# Designing an antibody Fv against UPF0225 protein E2I14_16750

A phenylalanine sits on a target loop, near a proline and a methionine, at a site otherwise rich in acids and glutamines. The target is UPF0225 protein E2I14_16750, possibly just one domain of it, and the binder is an antibody Fv. All structures and outcomes here are predictions from a structural model, unverified by measurement.

Target sequence: MAKSNQALDCPCGTGKKFEQCCGVYLSGQELAPNALALMRSRYTAYVMEDQAYLQKTWHASTRPAVQLDQQESCKWLGLTIVAQQQDAQHGTVEFIAKYKVNGRAQRLHEKSNFVLEDGAWLYVDGVFPDQ

Starting binder: VH: DVQLQESGPSLVKPSQTLSLTCSVTGDSITSRSWSWIRKFPGNRLEYMGFVSQGGGTAYNPSLKSRISITRDTSKNQYYLDLNSVTTEDTATYYCANKRATYWGQGTLVTVSA VL: DIVLTQSPATLSVTPGNSVSLSCRASQSVDLFFHWYQQKSHESPRLLIKYFYIKMSGIPSRFSGSGSGTDFTLSINSVETEDFGMYFCQQSEDDIKTFGGGTKLEIK

A model of the two together, with the target as the first chain:
Amino acid sequence: MAKSNQALDCPCGTGKKFEQCCGVYLSGQELAPNALALMRSRYTAYVMEDQAYLQKTWHASTRPAVQLDQQESCKWLGLTIVAQQQDAQHGTVEFIAKYKVNGRAQRLHEKSNFVLEDGAWLYVDGVFPDQ
Amino acid sequence: DVQLQESGPSLVKPSQTLSLTCSVTGDSITSRSWSWIRKFPGNRLEYMGFVSQGGGTAYNPSLKSRISITRDTSKNQYYLDLNSVTTEDTATYYCANKRATYWGQGTLVTVSA
Amino acid sequence: DIVLTQSPATLSVTPGNSVSLSCRASQSVDLFFHWYQQKSHESPRLLIKYFYIKMSGIPSRFSGSGSGTDFTLSINSVETEDFGMYFCQQSEDDIKTFGGGTKLEIK
Repeated sequence: MAKSNQALDCPCGTGKKFEQCCGVYLSGQELAPNALALMRSRYTAYVMEDQAYLQKTWHASTRPAVQLDQQESCKWLGLTIVAQQQDAQHGTVEFIAKYKVNGRAQRLHEKSNFVLEDGAWLYVDGVFPDQ
Repeated sequence: DVQLQESGPSLVKPSQTLSLTCSVTGDSITSRSWSWIRKFPGNRLEYMGFVSQGGGTAYNPSLKSRISITRDTSKNQYYLDLNSVTTEDTATYYCANKRATYWGQGTLVTVSA
Repeated sequence: DIVLTQSPATLSVTPGNSVSLSCRASQSVDLFFHWYQQKSHESPRLLIKYFYIKMSGIPSRFSGSGSGTDFTLSINSVETEDFGMYFCQQSEDDIKTFGGGTKLEIK
């Protein structure tokens, strides 16, 4: 985020432009091809408050019934990928997302689980190593 | 589907408080942030402010301390109060979600003696 | 405050011709830029979010592009139902701001 502080850079921090990165998935042009791409696109969806994309990419078994962008005054500050693993049908992505709530910096550290079902990668759930 | 409906007076006298209600159906008032937006004669739009899903508020500085946005979760409604109105507050008032992807149909409020 | 300047204020066009509407931000709004349409006697409708992503149901003749400060809405082969007001909006701030609008009218 700090190094790629140019207009229209993708919020997910790859250094690519949004149109050629997460925008491809959020616009519906393509499905995310792997767990890491899905995780980055969901982070970007949180930044852009795209609830439809978040709902669509959430596995039905764990999907909340209520919208998830519940945080007040939240500003996302950046995403760091810590680790990732993937096989043909399952993936994990460990990341740190920084954000600000009511002027105070916060960190979300999550190890997220993803599955491939019917040609689409879906977020299932996660664990929080810092908690 | 989320639907928004404004209600309130169509005529308010100068110096009075303009009070409007937005009734929300198809979603719980506490699941989103909700805003008021107005359109002046001459087609200028002004984002007035919002109440967040957690109950906090933020207001357009141009309205200073004249504006209040509140909600009643038991009625699934949120409200606009605009104090000390003048004829320059004549506008069509819309309720909308914070991101302005859902809009009510709008209600014209005229401020006139 | 971020000021959005739309030009032209009025655009007269014969159906079938193509047009471009401009919006310039006084400072970068990055990708947090949107286009709205408002036809007579209707509420505003979001057309394009994040400068280029069309909302569901928006005809293919509409497209958007931008540079973070300069944004364009293009309508290829204008149809009679396209006439009305077009507003740009920034969402970089919690309190959104709109441009002054461009009126698209029949020539």

Residues are numbered sequentially along each chain, not by an antibody scheme. Each mutant is made from and compared with the best design so far, called the incumbent.

## Mutant 1

Problem: Should we worry that light-chain L31F might wreck binding?

Solution: Binding is predicted to worsen. The leucine, in CDR-L1, packs against target P11, F18 and M48. Phenylalanine gains target L8 but loses F18, and the binder shifts. Heavy-chain salt bridges form with target E49 and E72, while light-chain K49 loses its bridge to target D50. The ring probably fits this hydrophobic patch less well.

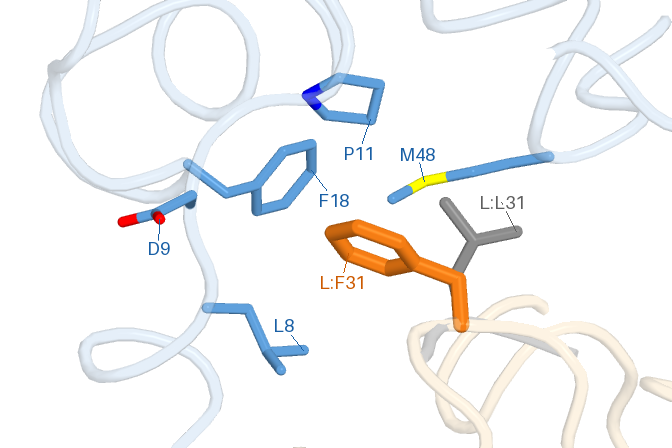
Light-chain L31F with target P11, F18 and M48, the old binder overlaid on the new pose, showing the old side chain in gray, the new in orange and target residues in blue. Only one of the repeated predictions is pictured each time, with dashes for its possible hydrogen bonds; the description keeps to bonds found in a majority of the models.

## Mutant 2

Problem: Should heavy-chain S52N with light-chain L31V bind worse than the incumbent?

Solution: Yes, it is predicted to bind worse. In CDR-H2, the serine's hydrogen bond to target E72 gives way to asparagine packing against target N102. The shorter valine retains target M48 but misses P11 and F18, and the pose shifts. Either edit could be responsible.

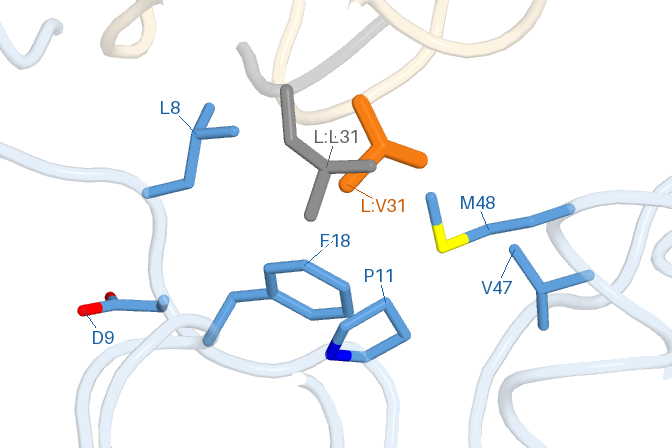
Light-chain L31V with target P11, F18 and M48.

## Mutant 3

Problem: Predict the effect of light-chain L31S on complex formation.

Solution: Complex formation is predicted to be strongly disfavoured. The leucine's packing on target P11, F18 and M48 is replaced by no dependable binding arrangement at all. Small, polar serine presumably cannot cover this nonpolar surface.

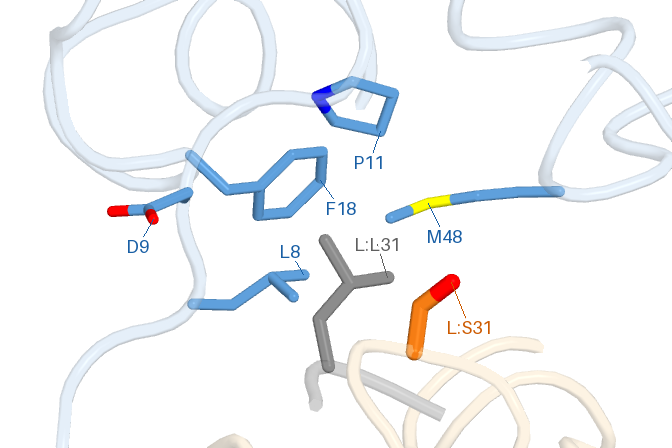
Light-chain L31S with target P11, F18 and M48.

## Mutant 4

Problem: Is light-chain Y52W cause for concern?

Solution: Yes, predicted binding is far worse. The CDR-L2 tyrosine lies against target F18 and E19 and hydrogen-bonds to the backbone of target G23. With tryptophan, the binder cannot be placed reliably, perhaps because the double ring is too bulky.

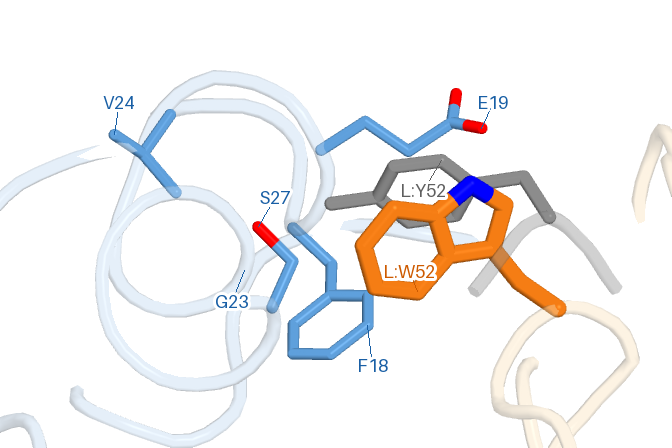
Light-chain Y52W with target F18, E19 and G23.

## Mutant 5

Problem: Would light-chain D30L bind less well than the incumbent?

Solution: Yes, it is expected to bind far less well. The CDR-L1 aspartate hydrogen-bonds to the backbone of target L8, whereas leucine only grazes that residue. Leucine is similar in size but cannot accept a hydrogen bond, which likely explains the loss.

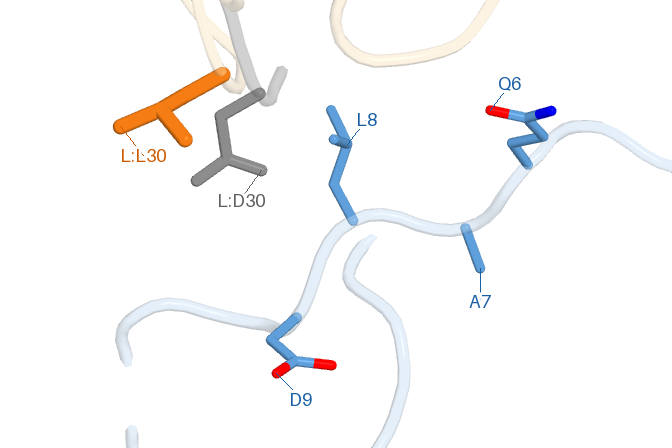
Light-chain D30L with target A7, L8 and D9.

## Mutant 6

Problem: How does heavy-chain R99F with light-chain K49S affect complex formation?

Solution: The prediction strongly disfavours the complex. The CDR-H3 arginine packs against target E49 and hydrogen-bonds to its backbone, while the framework lysine forms a salt bridge with target D50. The mutant has no trustworthy pose. Removing positive charge beside these acids is a plausible cause, though neither edit is isolated.

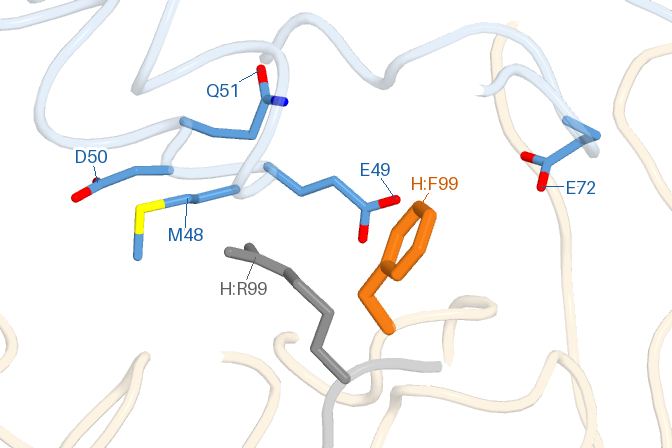
Heavy-chain R99F with target M48, E49 and D50.

## Mutant 7

Problem: Might heavy-chain T30R with light-chain D30E damage binding?

Solution: Yes, binding is predicted to worsen greatly. Neither threonine nor arginine makes lasting target contact from this CDR-H1 position. The light-chain glutamate keeps the charge but rests against target A7, giving up the hydrogen bond to target L8. Its extra length may spoil the geometry, although the arginine could also contribute.

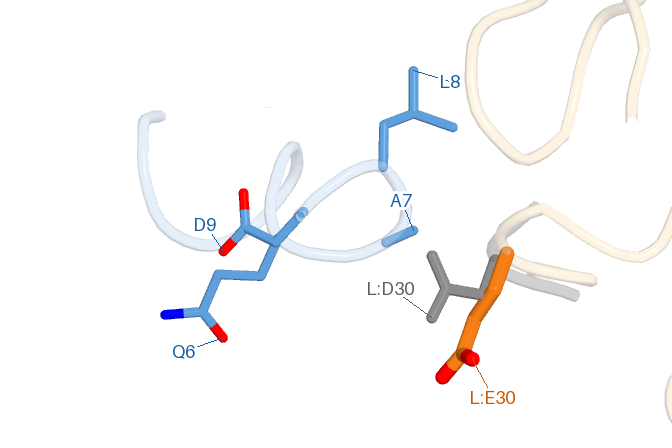
Light-chain D30E with target A7 and L8.

## Mutant 8

Problem: Should heavy-chain R99K bind worse than the incumbent?

Solution: No, it is predicted to bind better and becomes the incumbent. Like arginine, lysine is positive, packs against target E49 and hydrogen-bonds to its backbone. These unchanged contacts do not explain the gain.

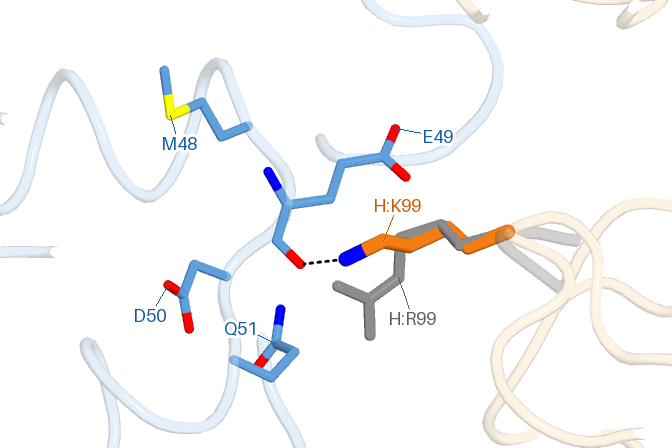
Heavy-chain R99K with target M48, E49 and D50.

## Mutant 9

Problem: Predict the effect of light-chain F32W/Y52N on complex formation.

Solution: Complex formation is predicted to be strongly disfavoured. In CDR-L1, tryptophan keeps the phenylalanine's contact with target V47 and adds target K75. Asparagine gives up the tyrosine's packing on target F18 and E19, merely brushing F18 and M48. The binder shifts, and light-chain D30 loses its hydrogen bond to target L8. Losing the tyrosine ring may matter, but the edits cannot be separated.

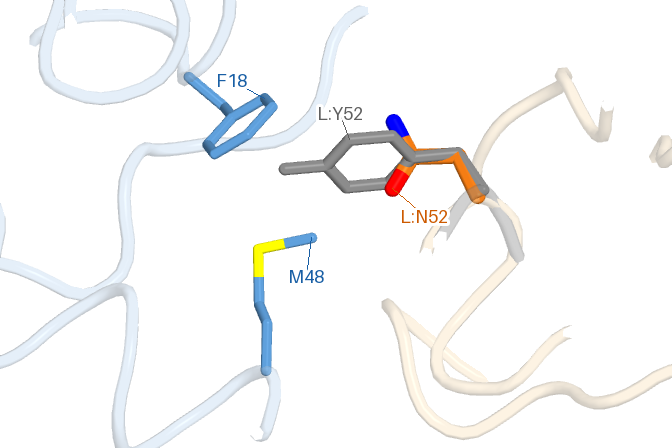
Light-chain Y52N with target F18 and M48, the old binder overlaid on the new pose.

## Mutant 10

Problem: Should we fear for binding with heavy-chain S33K and light-chain D30V?

Solution: Yes, predicted binding falls sharply. The CDR-H1 serine has no consistent target contact, while the aspartate bonds to the backbone of target L8. The mutant yields no reliable arrangement. Valine cannot make that bond, echoing light-chain D30L, but the lysine may share the blame.

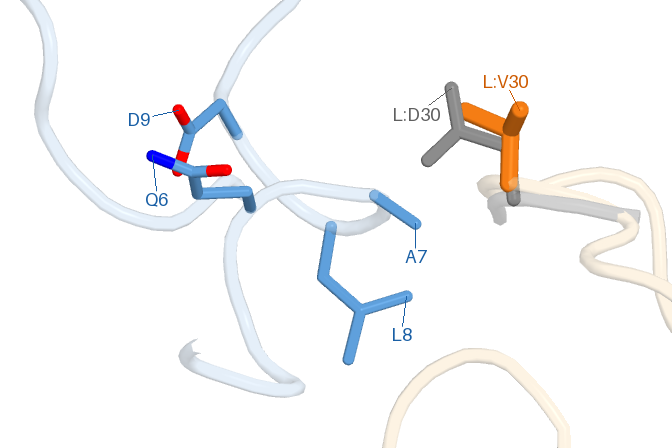
Light-chain D30V with target A7, L8 and D9.

## Mutant 11

Problem: Would heavy-chain Q53H bind less well than the incumbent?

Solution: No, predicted binding is about the same, so the incumbent stays. This CDR-H2 glutamine now only skims target V66, Q67 and D69. Histidine packs against target D69, Q70 and Q71, so closer contact alone appears insufficient.

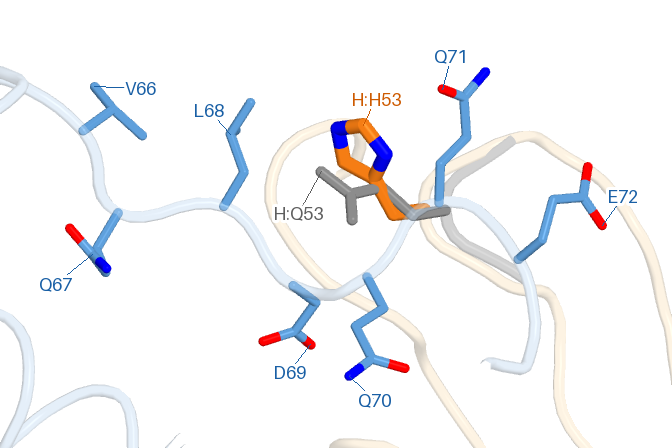
Heavy-chain Q53H with target D69, Q70 and Q71.

## Mutant 12

Problem: What does light-chain L31F do to complex formation now that heavy-chain K99 is present?

Solution: The complex is again predicted to be disfavoured. This time phenylalanine keeps target P11, F18 and M48 and adds L8. Yet the pose shifts, with light-chain D30 losing its bond to target L8 and light-chain F32 leaving target V47. The ring seems to fit at its neighbours' expense.

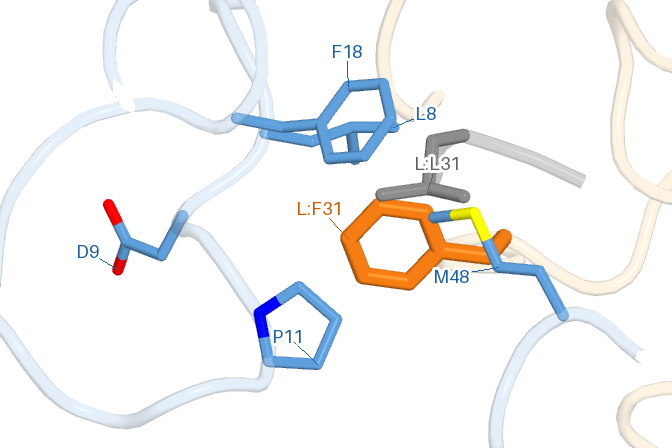
Light-chain L31F with target L8, P11, F18 and M48.

## Mutant 13

Problem: Is heavy-chain Q53V a threat to binding?

Solution: No, it is predicted to enhance binding and becomes the incumbent. Valine replaces the glutamine's glancing contacts with packing on target D69, Q70 and Q71. Heavy-chain G54 gains a backbone-to-backbone hydrogen bond with target Q71, and heavy-chain K98 bonds to target S73, though light-chain L31 leaves target M48. Histidine reaches the same residues without benefit, so valine's compact shape may be what lets the loops settle together.

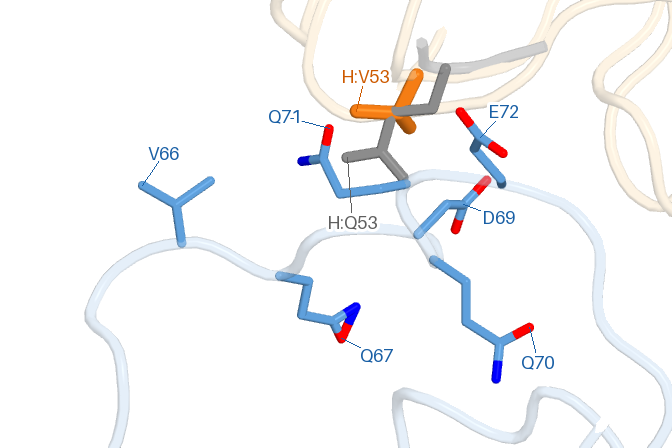
Heavy-chain Q53V with target D69, Q70 and Q71.

## Mutant 14

Problem: Should heavy-chain S33N/S52F bind worse than the incumbent?

Solution: No, it is expected to bind better and becomes the incumbent. Asparagine keeps the backbone hydrogen bond that the serine now makes to target D69, packs against that residue and bonds to the backbone of target Q70. Phenylalanine trades the other serine's bond to the target Q71 backbone for packing along target Q71, E72 and S73.

The recently gained heavy-chain G54 and K98 bonds disappear, while the light-chain E92 backbone bonds to target K75. Broader coverage of the target loop probably outweighs the losses, but the credit belongs to the pair.

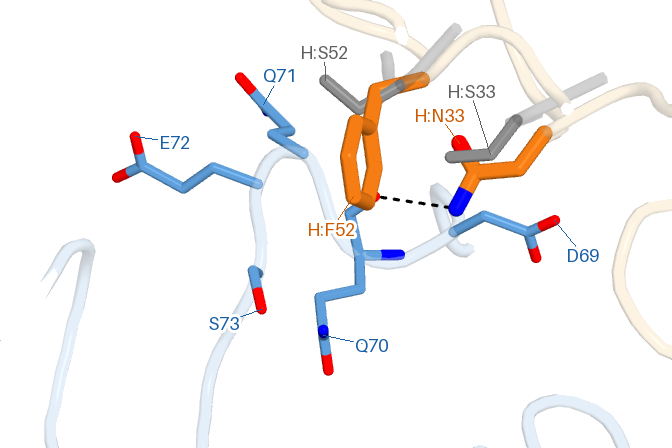
Heavy-chain S33N/S52F with target D69, Q70, Q71, E72 and S73.

## Mutant 15

Problem: Predict the effect of light-chain Y52F on complex formation.

Solution: Complex formation is predicted to be essentially unaffected, and the incumbent stays. In this design the tyrosine packs on target F18 and E19 without its earlier hydrogen bond. Phenylalanine keeps that packing and adds target G23 and S27, while heavy-chain K99 loses a bond to the target M48 backbone. The hydroxyl appears dispensable here.

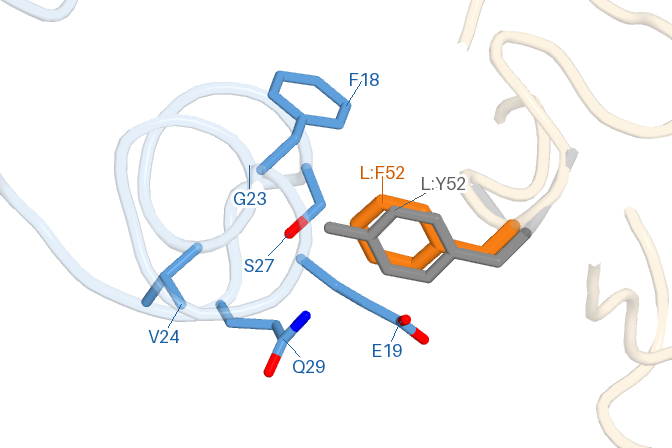
Light-chain Y52F with target F18, E19, G23 and S27.

## Mutant 16

Problem: Should we worry about light-chain I53H?

Solution: Yes, binding is predicted to be far worse. The CDR-L2 isoleucine packs against target F18 and S27. Histidine instead meets target D50, with the binder in a different pose. The more polar ring probably suits the surface beside target F18 poorly.

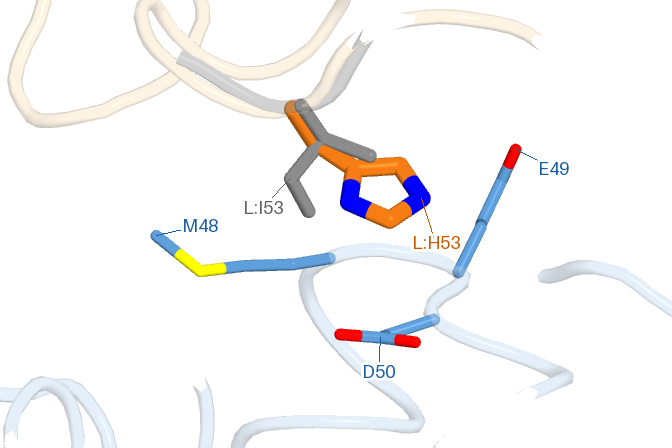
Light-chain I53H with target M48, E49 and D50, the old binder overlaid on the new pose.

## What the target wants

The best design is mutant 14, carrying heavy-chain S33N/S52F/Q53V/R99K and the original light chain. Its interface is confidently modelled, and its predicted binding is far better than the starting binder's.

Final binder: VH: DVQLQESGPSLVKPSQTLSLTCSVTGDSITSRNWSWIRKFPGNRLEYMGFVFVGGGTAYNPSLKSRISITRDTSKNQYYLDLNSVTTEDTATYYCANKKATYWGQGTLVTVSA VL: DIVLTQSPATLSVTPGNSVSLSCRASQSVDLFFHWYQQKSHESPRLLIKYFYIKMSGIPSRFSGSGSGTDFTLSINSVETEDFGMYFCQQSEDDIKTFGGGTKLEIK

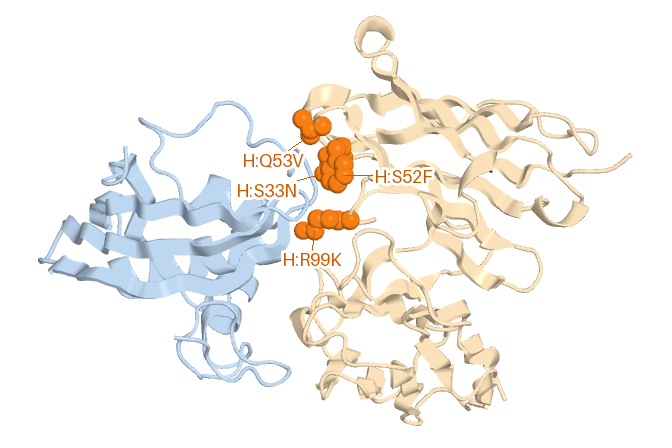
The whole final complex, with the target pale blue, the binder pale orange and side chains that differ from the start as orange spheres.

Around target F18, the predictions favour closely fitted hydrophobic side chains: light-chain L31, I53 and a single aromatic ring at 52, either tyrosine or phenylalanine. Beside them, light-chain D30 supplies a short acceptor for the target L8 backbone.

Near target E49 and D50, they favour positive charge. Lysine outperforms arginine at heavy-chain 99, while heavy-chain K98 and light-chain K49 form salt bridges.

Along target D69 to S73, they favour compact valine at heavy-chain 53, plus asparagine at heavy-chain 33 paired with phenylalanine at 52, combining packing with hydrogen bonds to the target backbone.

In the light chain, the predictions argue against replacing D30, enlarging or shrinking L31, and placing tryptophan at 52 or histidine at 53. They also discourage removing the positive charges at heavy-chain 99 and light-chain 49 together.